The starting design was a 126-residue nanobody modelled against ribonuclease VapC from Thermoprotei. All structures and binding effects described here were computed, not measured.

Target sequence: MTSYTEKVVIDTSYFVAYLNKRDRHHAEALKLSKVLENYHPYITDHILDELVTYFSYRVDRRHAASVAEAILKKIDEGGLDIVLADREILTQALTYLKKYDRDLSFTDCITLATMDQLATSHILTFDSDFDNVTLLKTRKRVVNIRWLY

Starting nanobody: QVQLVESGGGLVQAGGSLRLSCAASGRIISIGATGWFRQAQGKEREFVATIKEVDDTTYYTNSVKGRFTISRDDATNTVYLQMNSLKPEDTAIYYCAAELLPFRPGGLRESSVNYWGQGTQVTVSS

Folding the sequences together gives this model.
């Protein structure tokens, strides 16, 4: 019997939408949390950084810390994994930055490089800038699970 | 920081009903799953019921199915546990529990709870 769970990288925009009741994508992010149950979710350390910054500015530092602590707890229990951007990931991210137009941030490029390292083409994001991206290492098109039922 | 405040506990005769409430602070930050655990004297804390913010999906421990109903009111950020047909073995401290990122099927796991209430005593006399 063969069993495995597909990997997905989740970006900042999804977490913001899920956790902020006033985000325009909040209702969609809730529905997508059911789809996410079928995947092994990953984040990068840069995504955690962006989340803490976002909630610190939009709410306060105590709530931002609480969000970060919940994410770290999820990682500790094996329900979410974190990939730290090492030199290999950073170098590959620079290759993406040079290849694609100015709509992809460096954090987006780190996400793509992390997807290469994980050998996954699956992302969960509300950022349309990923819609027409092909991964350089695997040569697979990025698949946003937002559009899968 | 999210705070959970329970109310509605008390003493009731077997066969009676109680309704517990759990009000959550922090109205901007969404809580993915809210539910109840209970702890009888001398026993380990056990899962009772959960409701997920998405589509109000609910899960119950077997011993309460058909007797307890969990619901939520998004306008007041409150989760309710309606407990009917109460039995002496339902006597426990009931704790409201919240999990921020419940990205899995099923009910709450104690190890995944991010926020706990202080607990409210429910006592069911014979």
């Amino acid at each position: 019997m063969t069993s495995y769970t597909e990997k997905v990288v989740i970006d900042t925009s999804y977490f913001v939408a899920y956790l902020n009741k006033r985000d325009r994508h909040h209702a969609e992010a809730l529905k997508l949390s059911k789809v996410l149950e079928n995947y092994h979710p990953y984040i990068t350390d840069h995504i955690l950084d962006e989340l803490v910054t976002y909630f610190s500015y939009r709410v306060d530092r105590r709530h931002a810390a609480s969000v970060a602590e919940a994410i770290l707890k999820k990682i500790d229990e094996g329900g979410l994994d974190i990939v730290l951007a090492d030199r290999e990931i950073l170098t590959q991210a620079l290759t993406y930055l040079k290849k694609y137009d100015r709509d992809l941030s460096f954090t987006d490029c780190i996400t793509l490089a992390t997807m290469d390292q994980l050998a996954t083409s699956h992302i969960l994001t509300f950022d349309s800038d990923f819609d027409n991206v092909t991964l350089l290492k695997t040569r697979k098109r990025v698949v946003n699970i937002r559009w899968l039922y | 920081q999210v705070q959970l405040v329970e109310s509605g506990g008390g003493l009731v005769q077997a066969g009676g009903s109680l309704r517990l409430s759990c009000a959550a602070s922090g109205r901007i930050i969404s809580i993915g799953a809210t539910g109840w655990f209970r702890q009888a004297q001398g026993k380990e804390r056990e899962f009772v019921a959960t409701i997920k913010e998405v589509d109000d999906t609910t899960y119950y421990t077997n011993s309460v199915k058909g007797r307890f109903t969990i619901s939520r009111d998004d306008a007041t950020n409150t989760v309710y546990l309606q407990m009917n047909s109460l039995k002496p073995e339902d006597t426990a401290i009931y704790y409201c529990a919240a999990e921020l990122l419940p990205f899995r099927p099923g009910g709450l796991r104690e190890s995944s709870v991010n926020y706990w209430g202080q607990g409210t005593q429910v006592t069911v006399s014979s």

Numbering is sequential along each chain, not by an antibody scheme. In CDR3, Leu101 and Phe103 rested on a helical, hydrophobic patch around target Phe15 and Tyr18, while Glu99 paired with target Lys74. CDR1 lay along target Leu19 to Arg22, and Asp55 in CDR2 formed a salt bridge with target Lys34. Each mutant was made from, and compared with, the best design so far, called the parent.

## Mutant 1

E53V+E99D+L101Y ranked far worse than the starting design. Val53 lost the glutamate's hydrogen bond to target His26 and most of its packing on target Leu30. Asp99 still paired with target Lys74, and Tyr101 kept the leucine's partners, so the contacts do not clearly explain so large a drop.

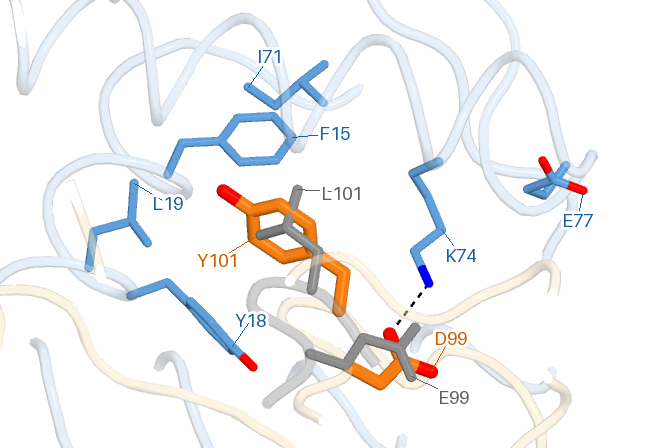
L101Y and E99D near target Phe15, Tyr18 and Lys74, with old side chains gray, new ones orange and target residues blue. In every panel, a dashed line is a polar contact in that particular model; the description keeps to bonds found in a majority of the models.

## Mutant 2

Predicted affinity rose with I28D+V54S+P105K. Where Ile28 had only packed against target Arg22, Asp28 added a salt bridge. Lys105 kept the proline's contact with target Glu37 and hydrogen-bonded to target Asn38, while Ser54 packed as valine had. The added polar pairings probably helped, and all three mutations were carried forward.

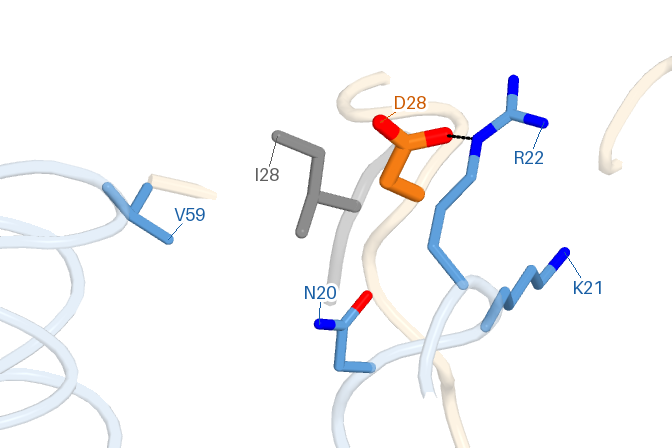
I28D beside target Asn20, Lys21, Arg22 and Val59.

## Mutant 3

D28T+R104Y+K105Y scored below the parent. Neutral Thr28 gave up the salt bridge, and Tyr105 had no lasting contact. These losses apparently outweighed new hydrogen bonds from Tyr104 to the backbone of target Leu36 and Tyr39.

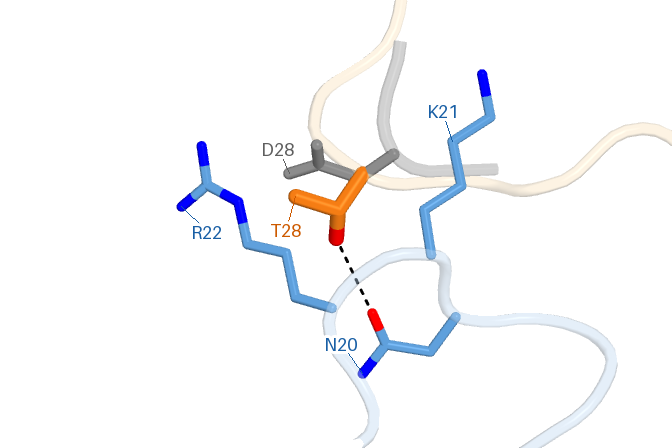
D28T beside target Asn20, Lys21 and Arg22.

## Mutant 4

L101F+V113A was predicted to bind more tightly. Phe101 retained the leucine's contacts with target Phe15, Tyr18, Leu19 and Ile71 and also reached target Ala70, while Ala113 lost a backbone hydrogen bond to target Lys73. The larger nonpolar ring plausibly filled the patch better, although neither mutation was tested alone. This mutant became the parent.

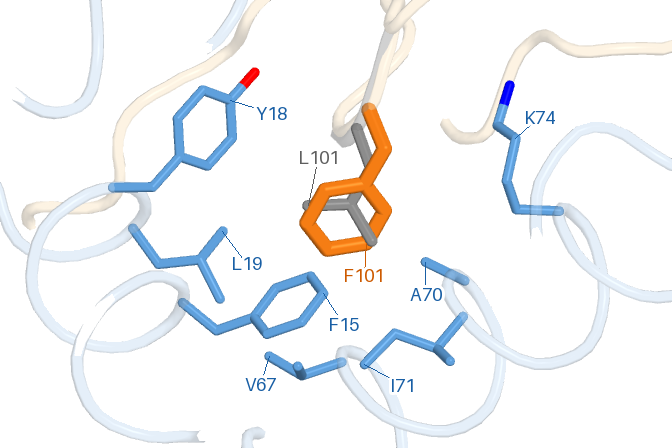
L101F among target Phe15, Tyr18, Leu19, Ala70 and Ile71.

## Mutant 5

With S54L+A113Y+N114L, predicted binding was greatly reduced. All three positions had made only glancing contact. Leu54 now packed on target Leu30 and Lys34, and Leu114 on target Ser66, while Tyr113 stayed peripheral. Binder Arg27 lost a salt bridge to target Asp60, though that alone seems too little to explain the result.

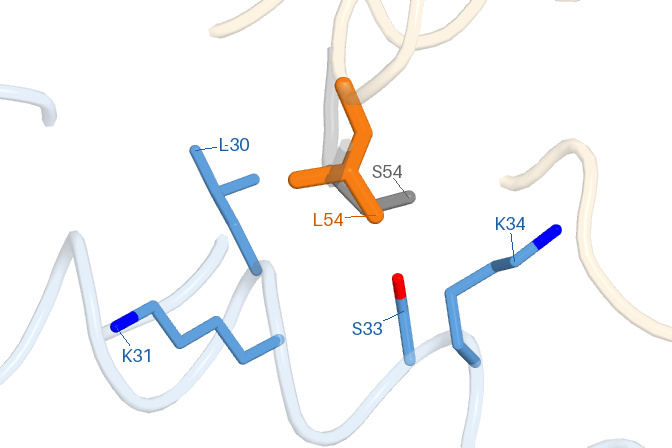
S54L beside target Leu30, Lys31, Ser33 and Lys34.

## Mutant 6

F101E+P102R+K105E ranked far worse, and the nanobody could not be placed reliably. In the parent's pose, Glu101 would bury a charge in the hydrophobic patch, Arg102 would replace a loop-stiffening proline, and Glu105 would face the like charge of target Glu37. Any of these could have contributed.

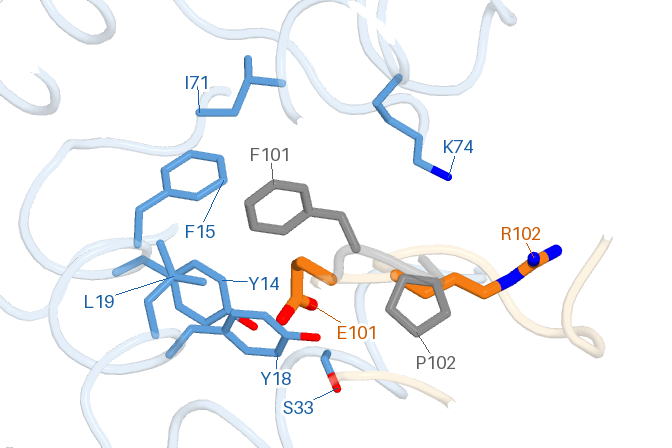
F101E and P102R laid onto the parent's pose, near target Phe15, Tyr18, Leu19 and Ser33.

## Mutant 7

Predicted affinity fell steeply for D55M+F101D+Y115S, again leaving the pose uncertain. The mutations removed side chains that had formed a salt bridge with target Lys34, covered the hydrophobic patch and hydrogen-bonded to target Ser66. Asp101 was a likely liability, since stripping water from a carboxylate is costly.

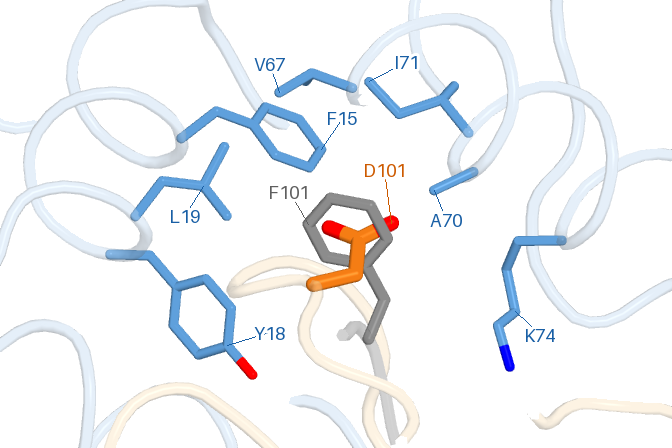
F101D laid onto the parent's pose, among target Phe15, Tyr18, Leu19 and Ile71.

## Mutant 8

G32L+E99R scored far below the parent and yielded no dependable binding mode. Arginine would turn Glu99's attraction to target Lys74 into repulsion. Leucine may also have been too bulky where Gly32 had just grazed target Tyr18.

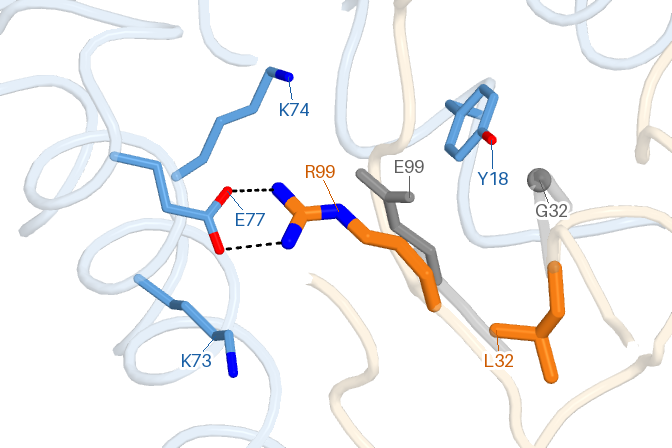
E99R and G32L with target Tyr18, Lys73, Lys74 and Glu77.

## Mutant 9

R27P+D28G+S54L+F101L was predicted to bind much more weakly. Pro27 and Gly28 forfeited salt bridges to target Asp60 and Arg22, and Leu101 fell short of target Ala70. Extra packing by Leu54 along target Leu30, Lys31 and Lys34 apparently could not compensate.

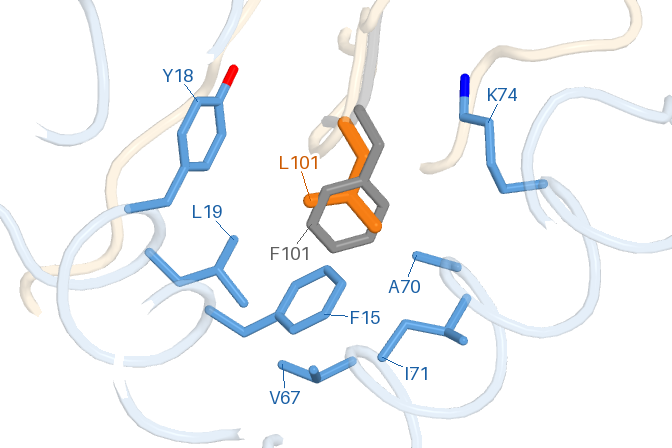
F101L among target Phe15, Tyr18, Leu19, Ala70 and Ile71.

## Mutant 10

Predicted binding was reduced by E53I+K105H. Ile53 lay against target Leu30 as glutamate had, but the shorter, mostly neutral His105 lost the lysine's contact with target Glu37. That loss may have mattered, since a long positive side chain suits this acidic spot.

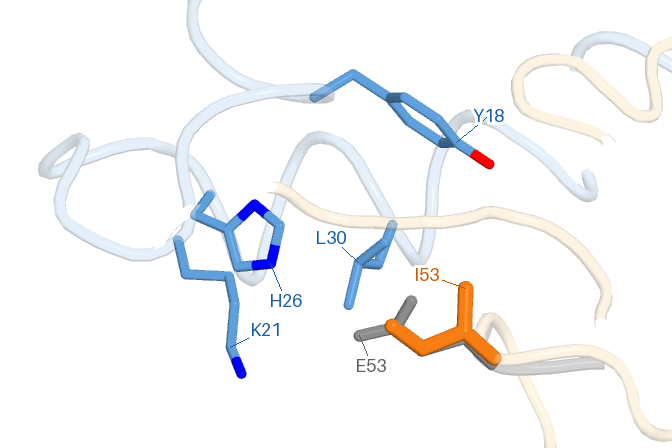
E53I near target Tyr18, Lys21, His26 and Leu30.

## Mutant 11

D28N+K105R left predicted binding essentially unchanged, and the parent was retained. Asn28 packed on target Arg22 without a salt bridge, while Arg105 kept contact with target Glu37 and hydrogen-bonded to target Asn38. Either the charge at binder position 28 was dispensable or arginine offset its loss.

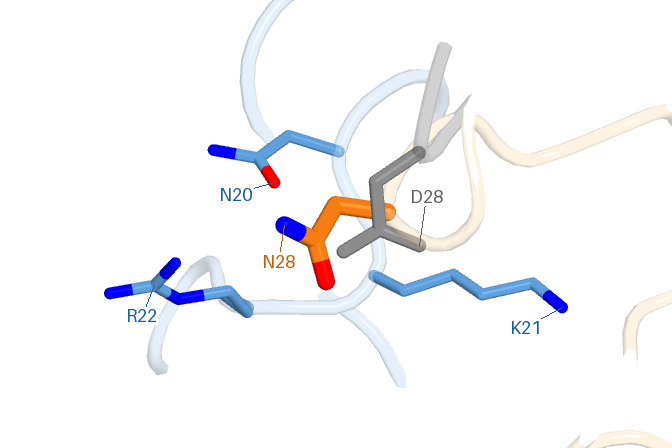
D28N beside target Asn20, Lys21 and Arg22.

## Mutant 12

S54G+E99D+F101H+S112R ranked far worse, with no trustworthy pose. Histidine is more polar than the phenylalanine it replaced in the patch, and Arg112 is much larger than the serine that had hydrogen-bonded to target Glu77. Asp99 also shortened the reach toward target Lys74, so the cause remained unresolved.

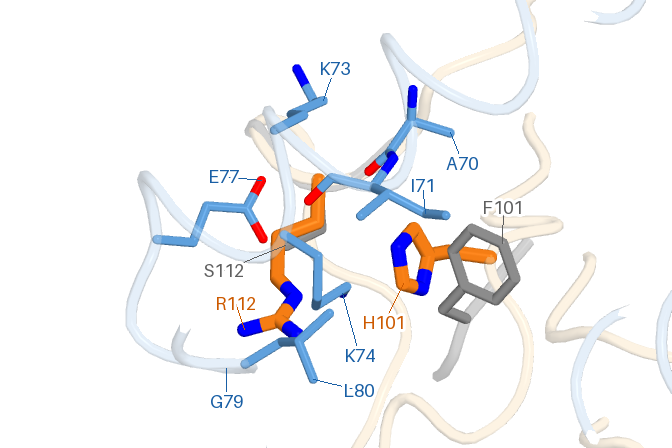
F101H and S112R laid onto the parent's pose, near target Ile71, Lys74 and Glu77.

## Mutant 13

For I29F+T57D+A113N+N114Y, predicted affinity fell. Phe29 extended the isoleucine's packing to target Val67, Asp57 gained a salt bridge to target Lys34, and Tyr114 gained a hydrogen bond to target Glu69. However, binder Arg72 came close to target Lys21, and binder Arg27 lost its salt bridge. Local gains may have come at the expense of the overall fit.

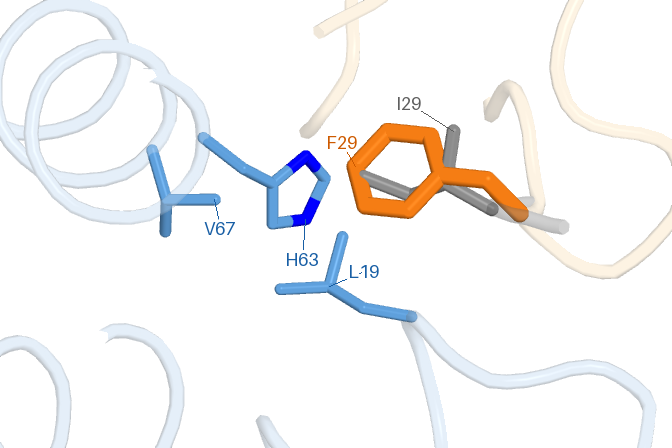
I29F beside target Leu19, His63 and Val67.

## Mutant 14

D55E+S112T+N114Q scored below the parent. Glu55 lost the aspartate's salt bridge to target Lys34, and Thr112 touched target Glu77 without the serine's hydrogen bond, though Gln114 gained packing on target Ala70. Each mutation added just one carbon, which suggests that these polar contacts depend on geometry as well as chemistry.

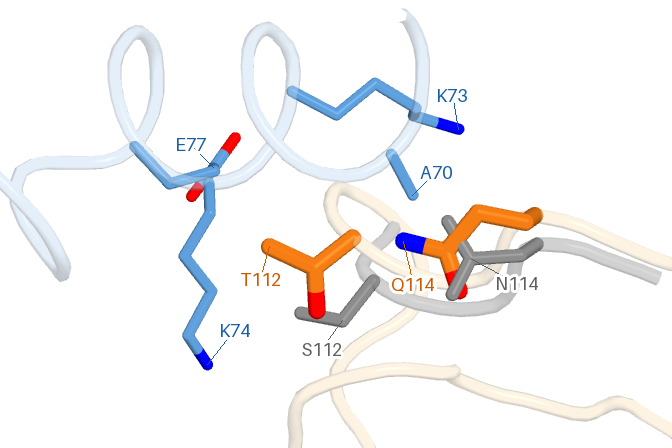
S112T and N114Q near target Ala70, Lys73, Lys74 and Glu77.

## Mutant 15

Predicted binding improved with E53L+T57S+L100I+R104Y. Ser57 hydrogen-bonded to target Lys34, which threonine had only brushed, and Tyr104 removed a positive charge from beside target Lys74. Ile100 preserved a backbone hydrogen bond to target Tyr18, while Leu53 lost contact with the target. The new bond and the relieved repulsion are plausible causes, and all four mutations passed into the parent.

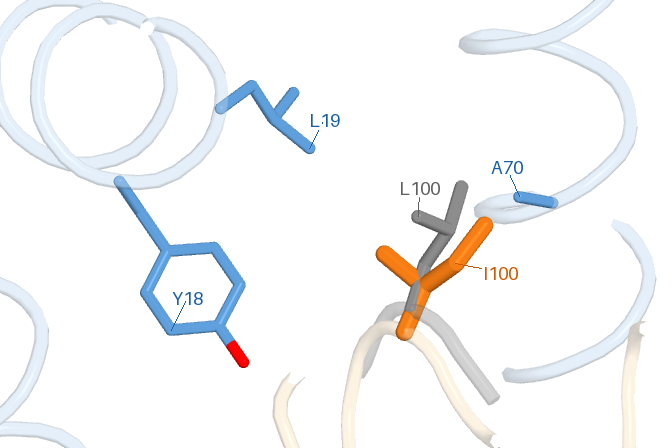
L100I near target Tyr18, Leu19 and Ala70.

## Mutant 16

R27A+D28Y+Y104R+K105H ranked worse. Ala27 and Tyr28 lost salt bridges to target Asp60 and Lys21, with the tyrosine lying instead on target Val59 and His63. His105 hydrogen-bonded to target Glu37 rather than Asn38, and Arg104 made little contact. The missing CDR1 charge pairs may have contributed.

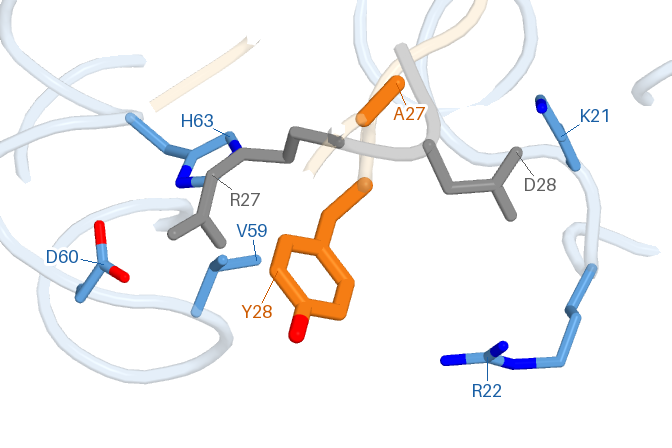
D28Y and R27A near target Lys21, Val59, Asp60 and His63.

## What the predictions favor

Mutant 15 was the best design overall and ranked far better than the start, with a confidently predicted interface. It carried I28D+E53L+V54S+T57S+L100I+L101F+R104Y+P105K+V113A.

Final nanobody: QVQLVESGGGLVQAGGSLRLSCAASGRDISIGATGWFRQAQGKEREFVATIKLSDDSTYYTNSVKGRFTISRDDATNTVYLQMNSLKPEDTAIYYCAAEIFPFYKGGLRESSANYWGQGTQVTVSS

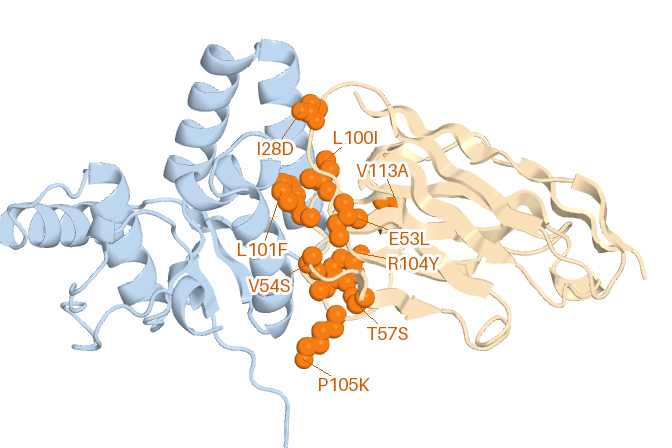
The final complex, with the target pale blue, the binder pale orange and side chains that differ from the start as orange spheres.

Because mutations always came in groups, preferences at single positions are inferences. The predictions favor a nonpolar aromatic core, with binder Phe101 on target Phe15, Tyr18, Leu19, Ala70 and Ile71, and binder Phe103 on target Tyr18, Ser33 and Leu36.

Around that core they favor matched polar partners. In CDR1, Arg27 and Asp28 pair with target Asp60 and Lys21. In CDR2, Lys52 meets target Glu37, while a small Ser54 joins Asp55, Ser57 and Tyr59 around target Lys34. In CDR3, Glu99 suits target Lys74, Ser112 suits target Glu77, and lysine or arginine at position 105 suits target Glu37 and Asn38.

The predictions argue against charged or polar side chains at binder position 101, positive charge next to target Lys74, and lengthening binder residues 55 and 112. They also discourage adding bulk at the rim, as at binder positions 54 and 114, merely to gain contacts.